Researcher: The target is a ubiquitin-like domain-containing protein from a Gemmatimonadaceae bacterium.
Target sequence: MPPFVTQLRTPAEAISLAPDGAQAITIRVQMLEAWDAVKVIAEPGTIVARVKAAALAVLAPDIPQPADVVTKLGGFEIRDESKSLAAAGVKDGSTLLLHVRRRQPLK
Starting binder, an 81-residue minibinder: HFLSSAEARQLRDDINMEMIRNEYMYILKSDLSSIEKLRRISELEIVVKNAEISPESRDMVNEALIVLREMVEEDLIEELQ

Structure prediction before any mutation:
Amino acid sequence: MPPFVTQLRTPAEAISLAPDGAQAITIRVQMLEAWDAVKVIAEPGTIVARVKAAALAVLAPDIPQPADVVTKLGGFEIRDESKSLAAAGVKDGSTLLLHVRRRQPLK
Amino acid sequence: HFLSSAEARQLRDDINMEMIRNEYMYILKSDLSSIEKLRRISELEIVVKNAEISPESRDMVNEALIVLREMVEEDLIEELQ
Repeated sequence: MPPFVTQLRTPAEAISLAPDGAQAITIRVQMLEAWDAVKVIAEPGTIVARVKAAALAVLAPDIPQPADVVTKLGGFEIRDESKSLAAAGVKDGSTLLLHVRRRQPLK
Repeated sequence: HFLSSAEARQLRDDINMEMIRNEYMYILKSDLSSIEKLRRISELEIVVKNAEISPESRDMVNEALIVLREMVEEDLIEELQ
């Protein structure tokens, strides 16, 4: 059983993946298993996989198989994580949800 | 020493969020049937709606519940195939 967690709030300090002065969006990345979230600042051209990796480094640094982590936007899995944030429909203020895949597709 | 009003609200939010987290994690990890999980998700949605928690906490939990329901619904569909 995990210990009592009093930190269910997004940390104030964001992870920045954007160069200083770049036009960037702020994304909230939440991970179910961590019961926590982090803000990521990134250019719209940044690929989803990079945002995911940056967030996991903070939220679940010891995760044994990061490839098993699913990324969802608005309840729908982003299956091609090589897409840019813009191409995946991620906007300023969007929440990306990470969770560990429970089942492999049979197909 | 008595807690300030702000400290009391924070403690209440923390306790409520821990109760919600415990049920959420139980639904996620348990061996309950998919049908029973959906019933518990619906009950938890009502608890969250009425909980005395911050708007930020409520938004976080509501997003998590949407995903949990989708995961359990996918499980149910797979079981029916």
All structures and binding effects discussed here are computed by a prediction model, not measured, and real binding may differ. The first trial combines E18Q on helix 1, K37R on helix 2 and M60D on helix 3. How does it compare with the starting design?

Modeller: The trio is predicted to bind worse, so the starting design stays the reference. Neither version settles into a dependable predicted interface, so contacts can't explain the drop. One possible factor is that M60D swaps a hydrophobic side chain for a charged one.

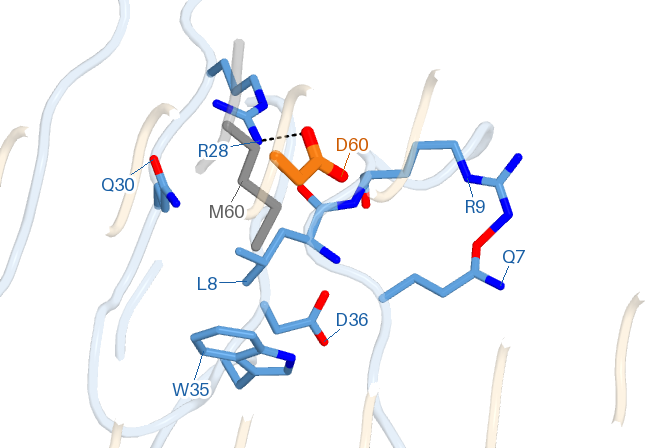
Close-up of M60D, with the old side chain in gray, the new one in orange and target residues including Arg9, Gln30 and Trp35 in blue. These views use one predicted model apiece and draw its polar contacts as dashes; some don't hold up in repeat predictions, and the text doesn't count them.

Researcher: Next, M60F and E78I, both on helix 3. What happens?

Modeller: Together they are predicted to improve binding, and both carry forward into the new reference. A usable pose now appears. Phe60 packs against the target's Gln30, Trp35, Asp36 and Ala37, and its backbone hydrogen-bonds to Gln30. Ile78 has no lasting contact. The likely gain is a large aromatic side chain beside Trp35, though the pair was not separated.

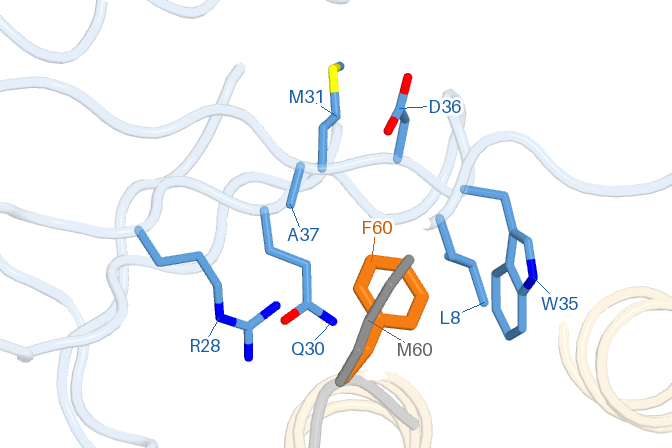
Close-up of M60F near target residues Gln30, Trp35, Asp36 and Ala37.

Researcher: Now Q10Y on helix 1, with F60Q and V61I on helix 3?

Modeller: This variant is predicted to bind far worse, and the reference is unchanged. In the reference, the binder's Gln10 rests on the target's Arg9, while Phe60 and Val61 both pack on Trp35. The variant has no reliable pose in which to trace those contacts. F60Q probably hurts by replacing an aromatic ring with a polar side chain, but the other two mutations may contribute.

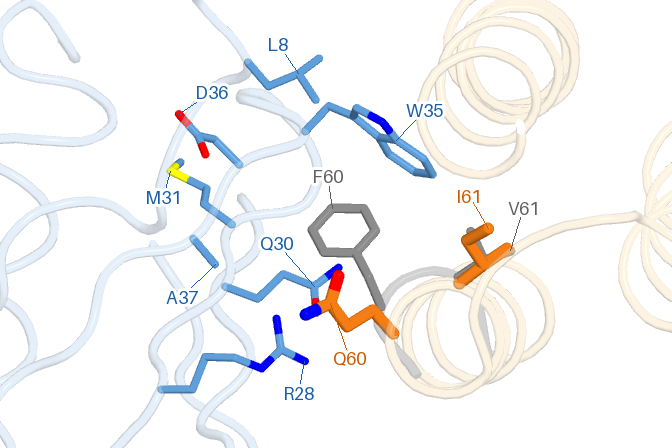
Close-up of F60Q and V61I near target residues Gln30, Trp35, Asp36 and Ala37.

Researcher: Staying on helix 3, what do E63S, A64K and M71A do?

Modeller: The set is predicted to bind far better, and all three mutations join the reference. Glu63 and Ala64 had only marginal contacts. Ser63 now hydrogen-bonds to the target's Arg28, while the Lys64 side chain hydrogen-bonds to the backbone of Met31 and Ala34 and lies against Trp35. Met71 gives up contacts with His99, Arg102 and Leu106; Ala71 touches Leu32 instead.

The binder also shifts. Tyr24 gains a side-chain hydrogen bond to the backbone of Leu32, and Glu74 a salt bridge with Lys72, while Phe60 loses its contacts with Gln30. Lys64's long, charged side chain plausibly helps, but the shift makes it impossible to apportion credit.

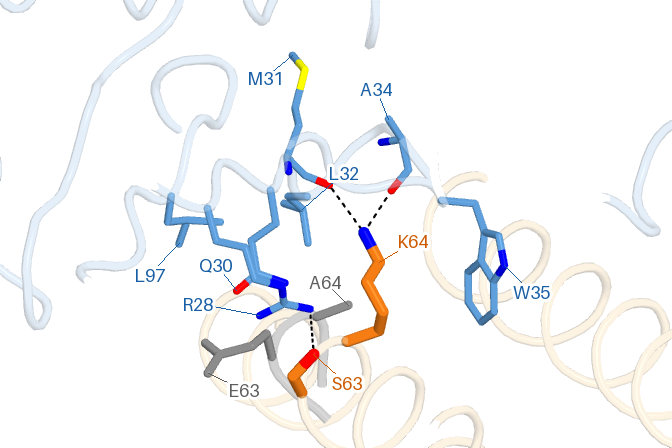
Close-up of E63S and A64K near target residues Arg28, Met31, Ala34 and Trp35.

Researcher: And E18G and M25F on helix 1, with I78E on helix 3?

Modeller: They are predicted to bind better as a group, and the reference takes on all three. Met25 only grazed the target's Glu33, whereas Phe25 packs on Glu33, Ala34 and Trp35. Position 18 has no steady contact before or after. Ile78 had come to rest on Pro105 after the earlier shift; Glu78 makes only a slight contact with Gln104. The broader aromatic contact at 25 is the likeliest contributor, but the pose moves again and the mutations were not isolated.

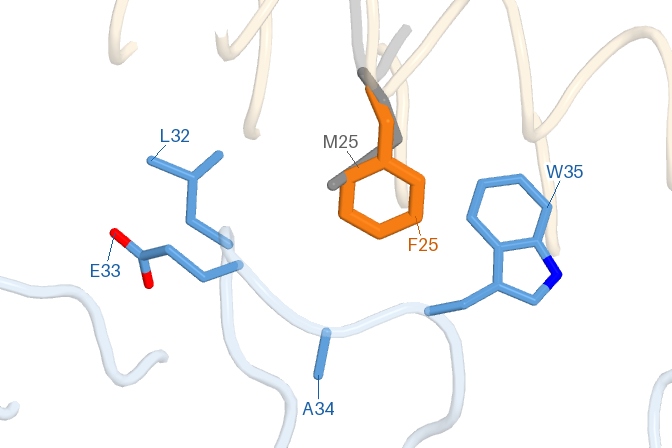
Close-up of M25F near target residues Leu32, Glu33, Ala34 and Trp35.

Researcher: What about R21W and F25S on helix 1, plus V67I on helix 3?

Modeller: That combination is predicted to impair binding severely, so the reference stands. Trp21 keeps Arg21's contact with the target's Trp35 and adds Leu8, and Ile67 keeps Leu97 and adds Leu32. Ser25, however, loses all of Phe25's packing, and Tyr24 and Lys64 both come away from Trp35 as the pose shifts. A small polar serine probably cannot replace the phenylalanine surface.

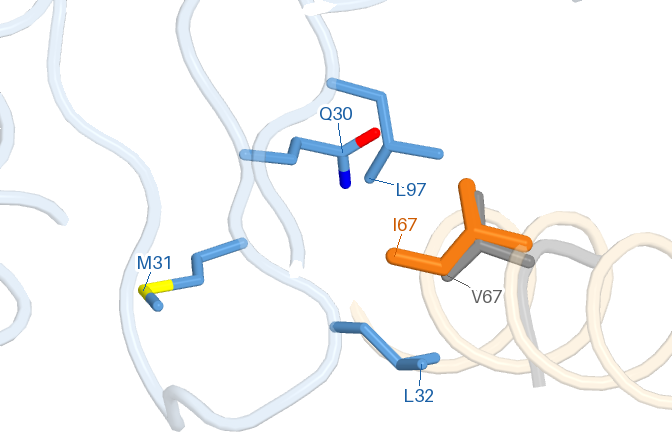
Close-up of V67I near target residues Gln30, Met31, Leu32 and Leu97.

Researcher: Then V67K and D75E, both on helix 3?

Modeller: Predicted binding is far worse, and neither mutation is kept. In the reference, Val67 packs on the target's Leu97 and Asp75 forms a salt bridge with Arg102. The variant's pose is too uncertain to show what replaces them. D75E preserves the negative charge, so placing a charged lysine at a hydrophobic contact is the more obvious suspect, though not an isolated one.

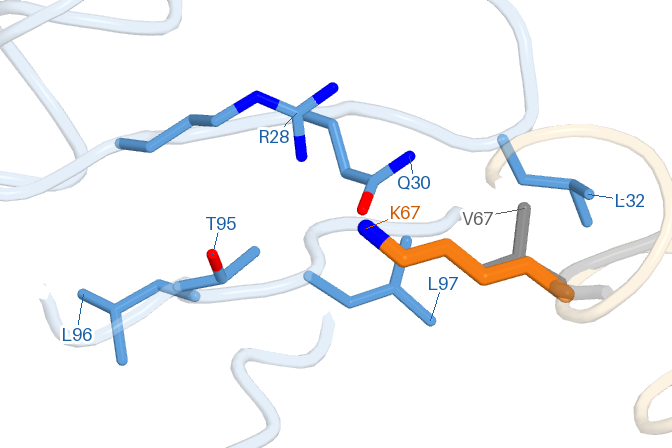
Close-up of V67K, laid onto the earlier design's pose, near target residues Leu32, Leu96 and Leu97.

Researcher: Back on helix 1, how do R21K, N22M and F25M fare?

Modeller: The three are predicted to bind worse, and the reference does not change. Lys21 still packs on the target's Trp35, and position 22 has no steady contact either way. Met25 retains only a faint touch on Glu33, losing Ala34 and Trp35. Ser63 gains a hydrogen bond to Arg28, evidently without compensating. Loss of the aromatic ring at 25 fits the result best.

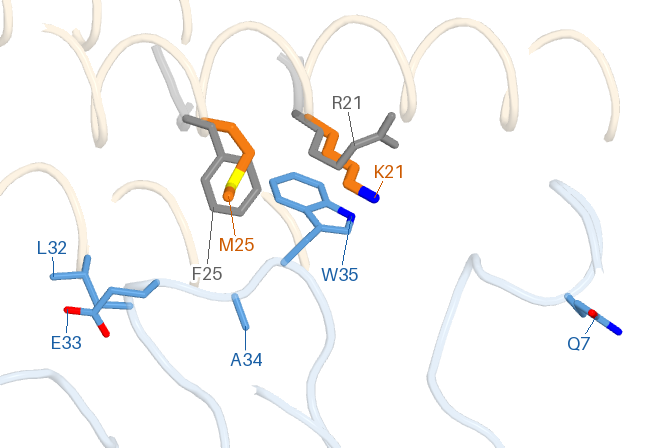
Close-up of R21K and F25M near target residues Glu33, Ala34 and Trp35.

Researcher: Suppose helix 1 takes R21F, Y24V and L28I instead?

Modeller: Binding is predicted to become far worse, leaving the reference as it was. There, Arg21 and Tyr24 pack on the target's Trp35, Tyr24's side chain hydrogen-bonds to the backbone of Leu32, and Leu28 packs on Leu32 and Glu33. No trustworthy interface remains in the variant. One likely cost is that valine's side chain cannot form tyrosine's hydrogen bond.

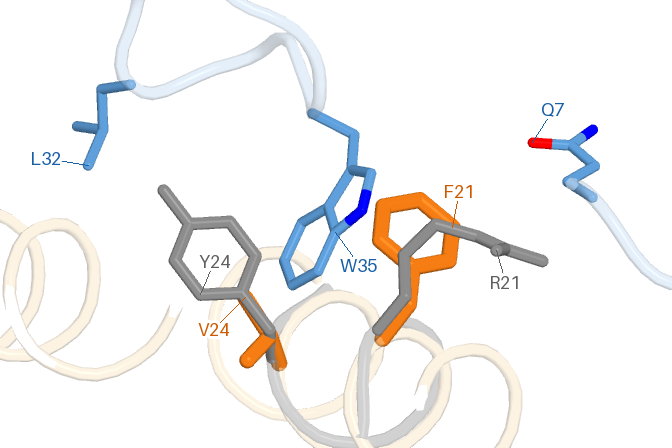
Close-up of R21F and Y24V, laid onto the earlier design's pose, near target residues Leu32 and Trp35.

Researcher: Next come D14N and M17E on helix 1, with S57N on helix 3.

Modeller: The trio is predicted to improve binding, and the reference now includes it. Asp14 and Met17 made only weak contacts, and Ser57 none that lasted. Asn14's side chain now hydrogen-bonds to the backbone of the target's Thr6. Glu17 packs on Leu8 and Trp35, hydrogen-bonds to Trp35 and forms a salt bridge with Arg9, to which Asn57 also hydrogen-bonds. Glu17's negative charge suits positive Arg9, but the benefit belongs to the set.

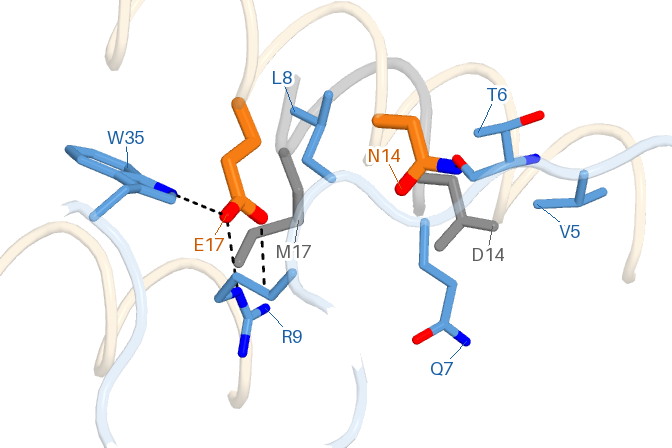
Close-up of D14N and M17E near target residues Thr6, Leu8, Arg9 and Trp35.

Researcher: With those in place, what follows from R21Y and Y24V on helix 1 and E79A on helix 3?

Modeller: This version is predicted to bind far worse, and the reference is retained. Its predicted interface is no longer dependable. Arg21's packing on the target's Trp35 and Tyr24's contacts with Leu32 and Trp35 were at stake, while Glu79 had no steady contact to lose. Again, valine at 24 lacks the polar group behind tyrosine's hydrogen bond, a plausible but unisolated cause.

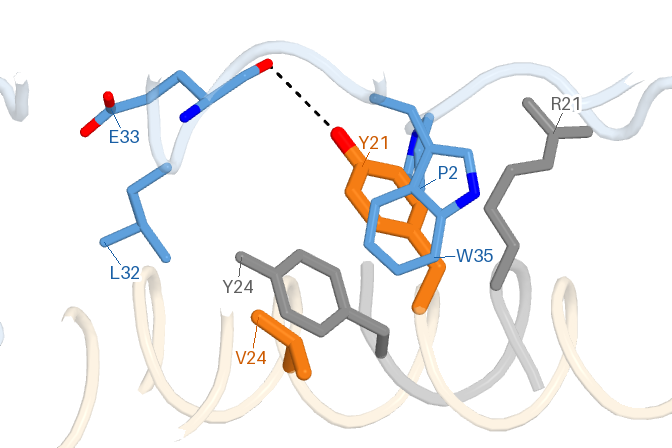
Close-up of R21Y and Y24V near target residues Leu32, Glu33 and Trp35.

Researcher: How about F25M on helix 1 with F60M and D75S on helix 3?

Modeller: Together they are predicted to impair binding by a large margin, so none is adopted. Met25 still packs on the target's Ala34 and Trp35 but loses Glu33. Met60 keeps Trp35 but loses Arg9. Ser75 only just reaches Arg102, where Asp75 had a salt bridge. Uncharged serine cannot restore that salt bridge, and two aromatic rings are gone as well; their separate costs are unknown.

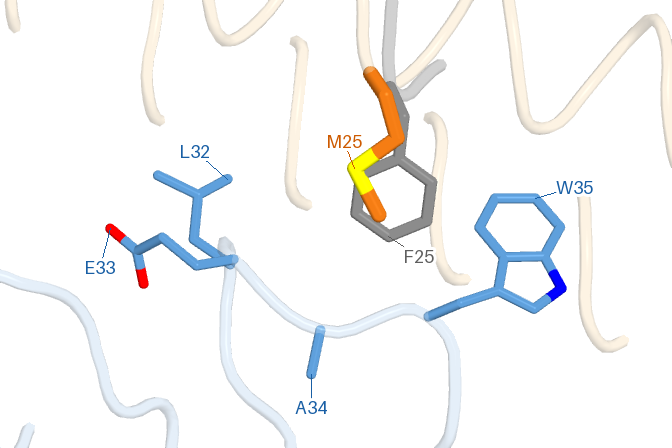
Close-up of F25M near target residues Glu33, Ala34 and Trp35.

Researcher: And K64N, E74R and E78L, all on helix 3?

Modeller: The result is predicted to be far worse binding, and the reference holds. Asn64 still packs on the target's Trp35, but hydrogen-bonds to Gln30 instead of the backbone of Met31 and Ala34. Leu78 loses Glu78's contact with Arg103. Arg74 puts a positive charge near Lys72, where Glu74 made a salt bridge. That likely repulsion is a clear liability, even though Phe60 gains contacts with Gln30 and Asp36.

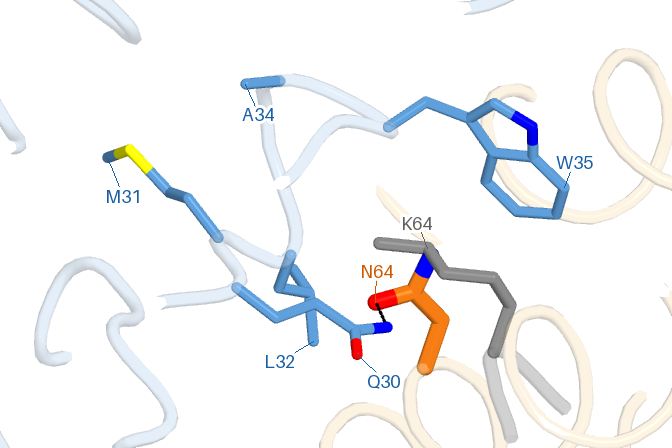
Close-up of K64N near target residues Gln30, Met31, Ala34 and Trp35.

Researcher: Now E17M and R21M on helix 1, alongside V61W on helix 3?

Modeller: Predicted binding falls sharply, and the reference stays put. Glu17, Arg21 and Val61 all contact the target's Trp35 in the reference, and Glu17 also pairs with Arg9. The variant gives no firm pose for comparison. Met17 has no charge with which to keep the Arg9 salt bridge, which may be part of the loss.

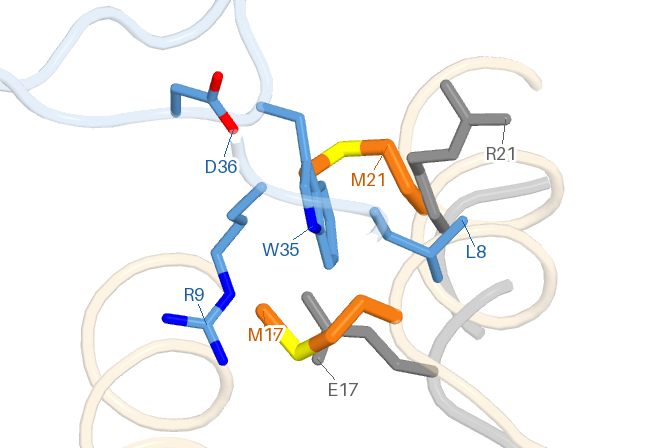
Close-up of E17M and R21M, laid onto the earlier design's pose, near target residues Leu8, Arg9 and Trp35.

Researcher: What if only E17M and F25M are made, both on helix 1?

Modeller: The pair is predicted to bind worse, and the reference is kept. Met17 retains just a light touch on the target's Trp35, losing Leu8 and the Arg9 salt bridge. Met25 still packs on Trp35 but not on Glu33 or Ala34. Lys64 gains a hydrogen bond to the backbone of Trp35, while Phe60 loses Arg9. The missing charge at 17 and missing ring at 25 could both matter.

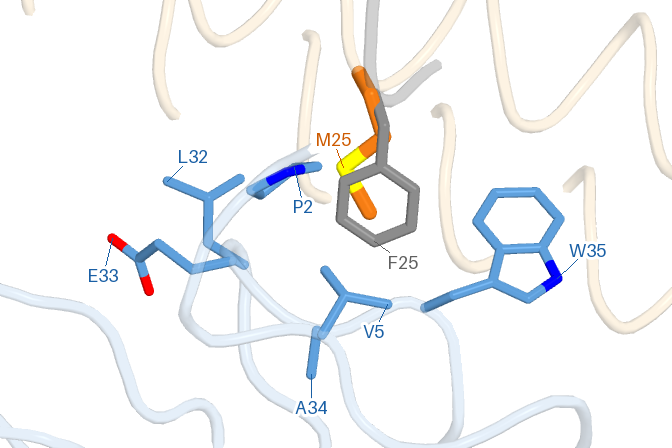
Close-up of F25M near target residues Glu33, Ala34 and Trp35.

Researcher: And N57S, K64R and L68K on helix 3?

Modeller: They are predicted to bind far worse together, so the reference remains unchanged. Ser57 scarcely meets the target's Arg9, where Asn57 hydrogen-bonded. Arg64 still packs on Trp35, but its side chain hydrogen-bonds to the backbone of Trp35 rather than Met31 and Ala34. Lys68 gains packing on Leu32, while Ala71 loses it as the pose shifts. Arginine keeps the positive charge, so charge alone does not account for the drop; the contacts do not fully explain its size.

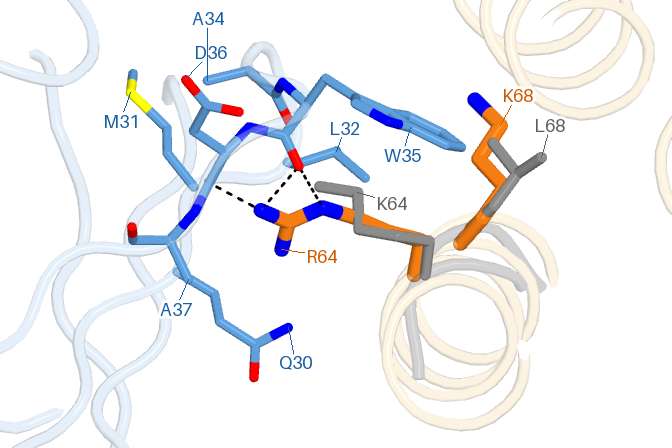
Close-up of K64R and L68K near target residues Met31, Leu32, Ala34 and Trp35.

Researcher: Which design is the overall best, then?

Modeller: It is the reference set by D14N, M17E and S57N, which also carries E18G, M25F, M60F, E63S, A64K and M71A. Position 78 is back to its original glutamate. This design is predicted to bind far better than the start, with a confident modelled interface.
Final binder: HFLSSAEARQLRDNINEGMIRNEYFYILKSDLSSIEKLRRISELEIVVKNAEISPENRDFVNSKLIVLREAVEEDLIEELQ

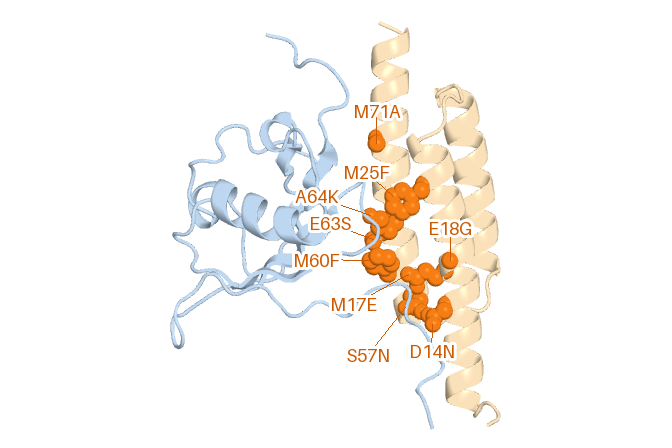
The whole final complex, with the target in pale blue, the binder in pale orange and the side chains that differ from the start as orange spheres.

Researcher: What does this target want from a binder?

Modeller: The predictions favor helices 1 and 3 gathered around the target's Trp35. Phenylalanine suits positions 25 and 60: the polar or methionine replacements tried there all sit in variants predicted to bind worse. Tyr24 offers both packing and a hydrogen bond to Leu32's backbone, and valine fails twice in company. Arg21, Val61 and Val67 are also best left alone, since even bulkier hydrophobic replacements accompany losses.

Around that core, polar groups need specific partners. Glu17 and Asn57 suit Arg9, Asn14 suits Thr6's backbone, and Lys64 suits the backbone of Met31 and Ala34. Glu74 and Asp75 match Lys72 and Arg102. The predictions advise against positive charge at 74, lysine at 67 and loss of the acid at 17. Because the mutations were always grouped, these are preferences to test singly, not proven rules.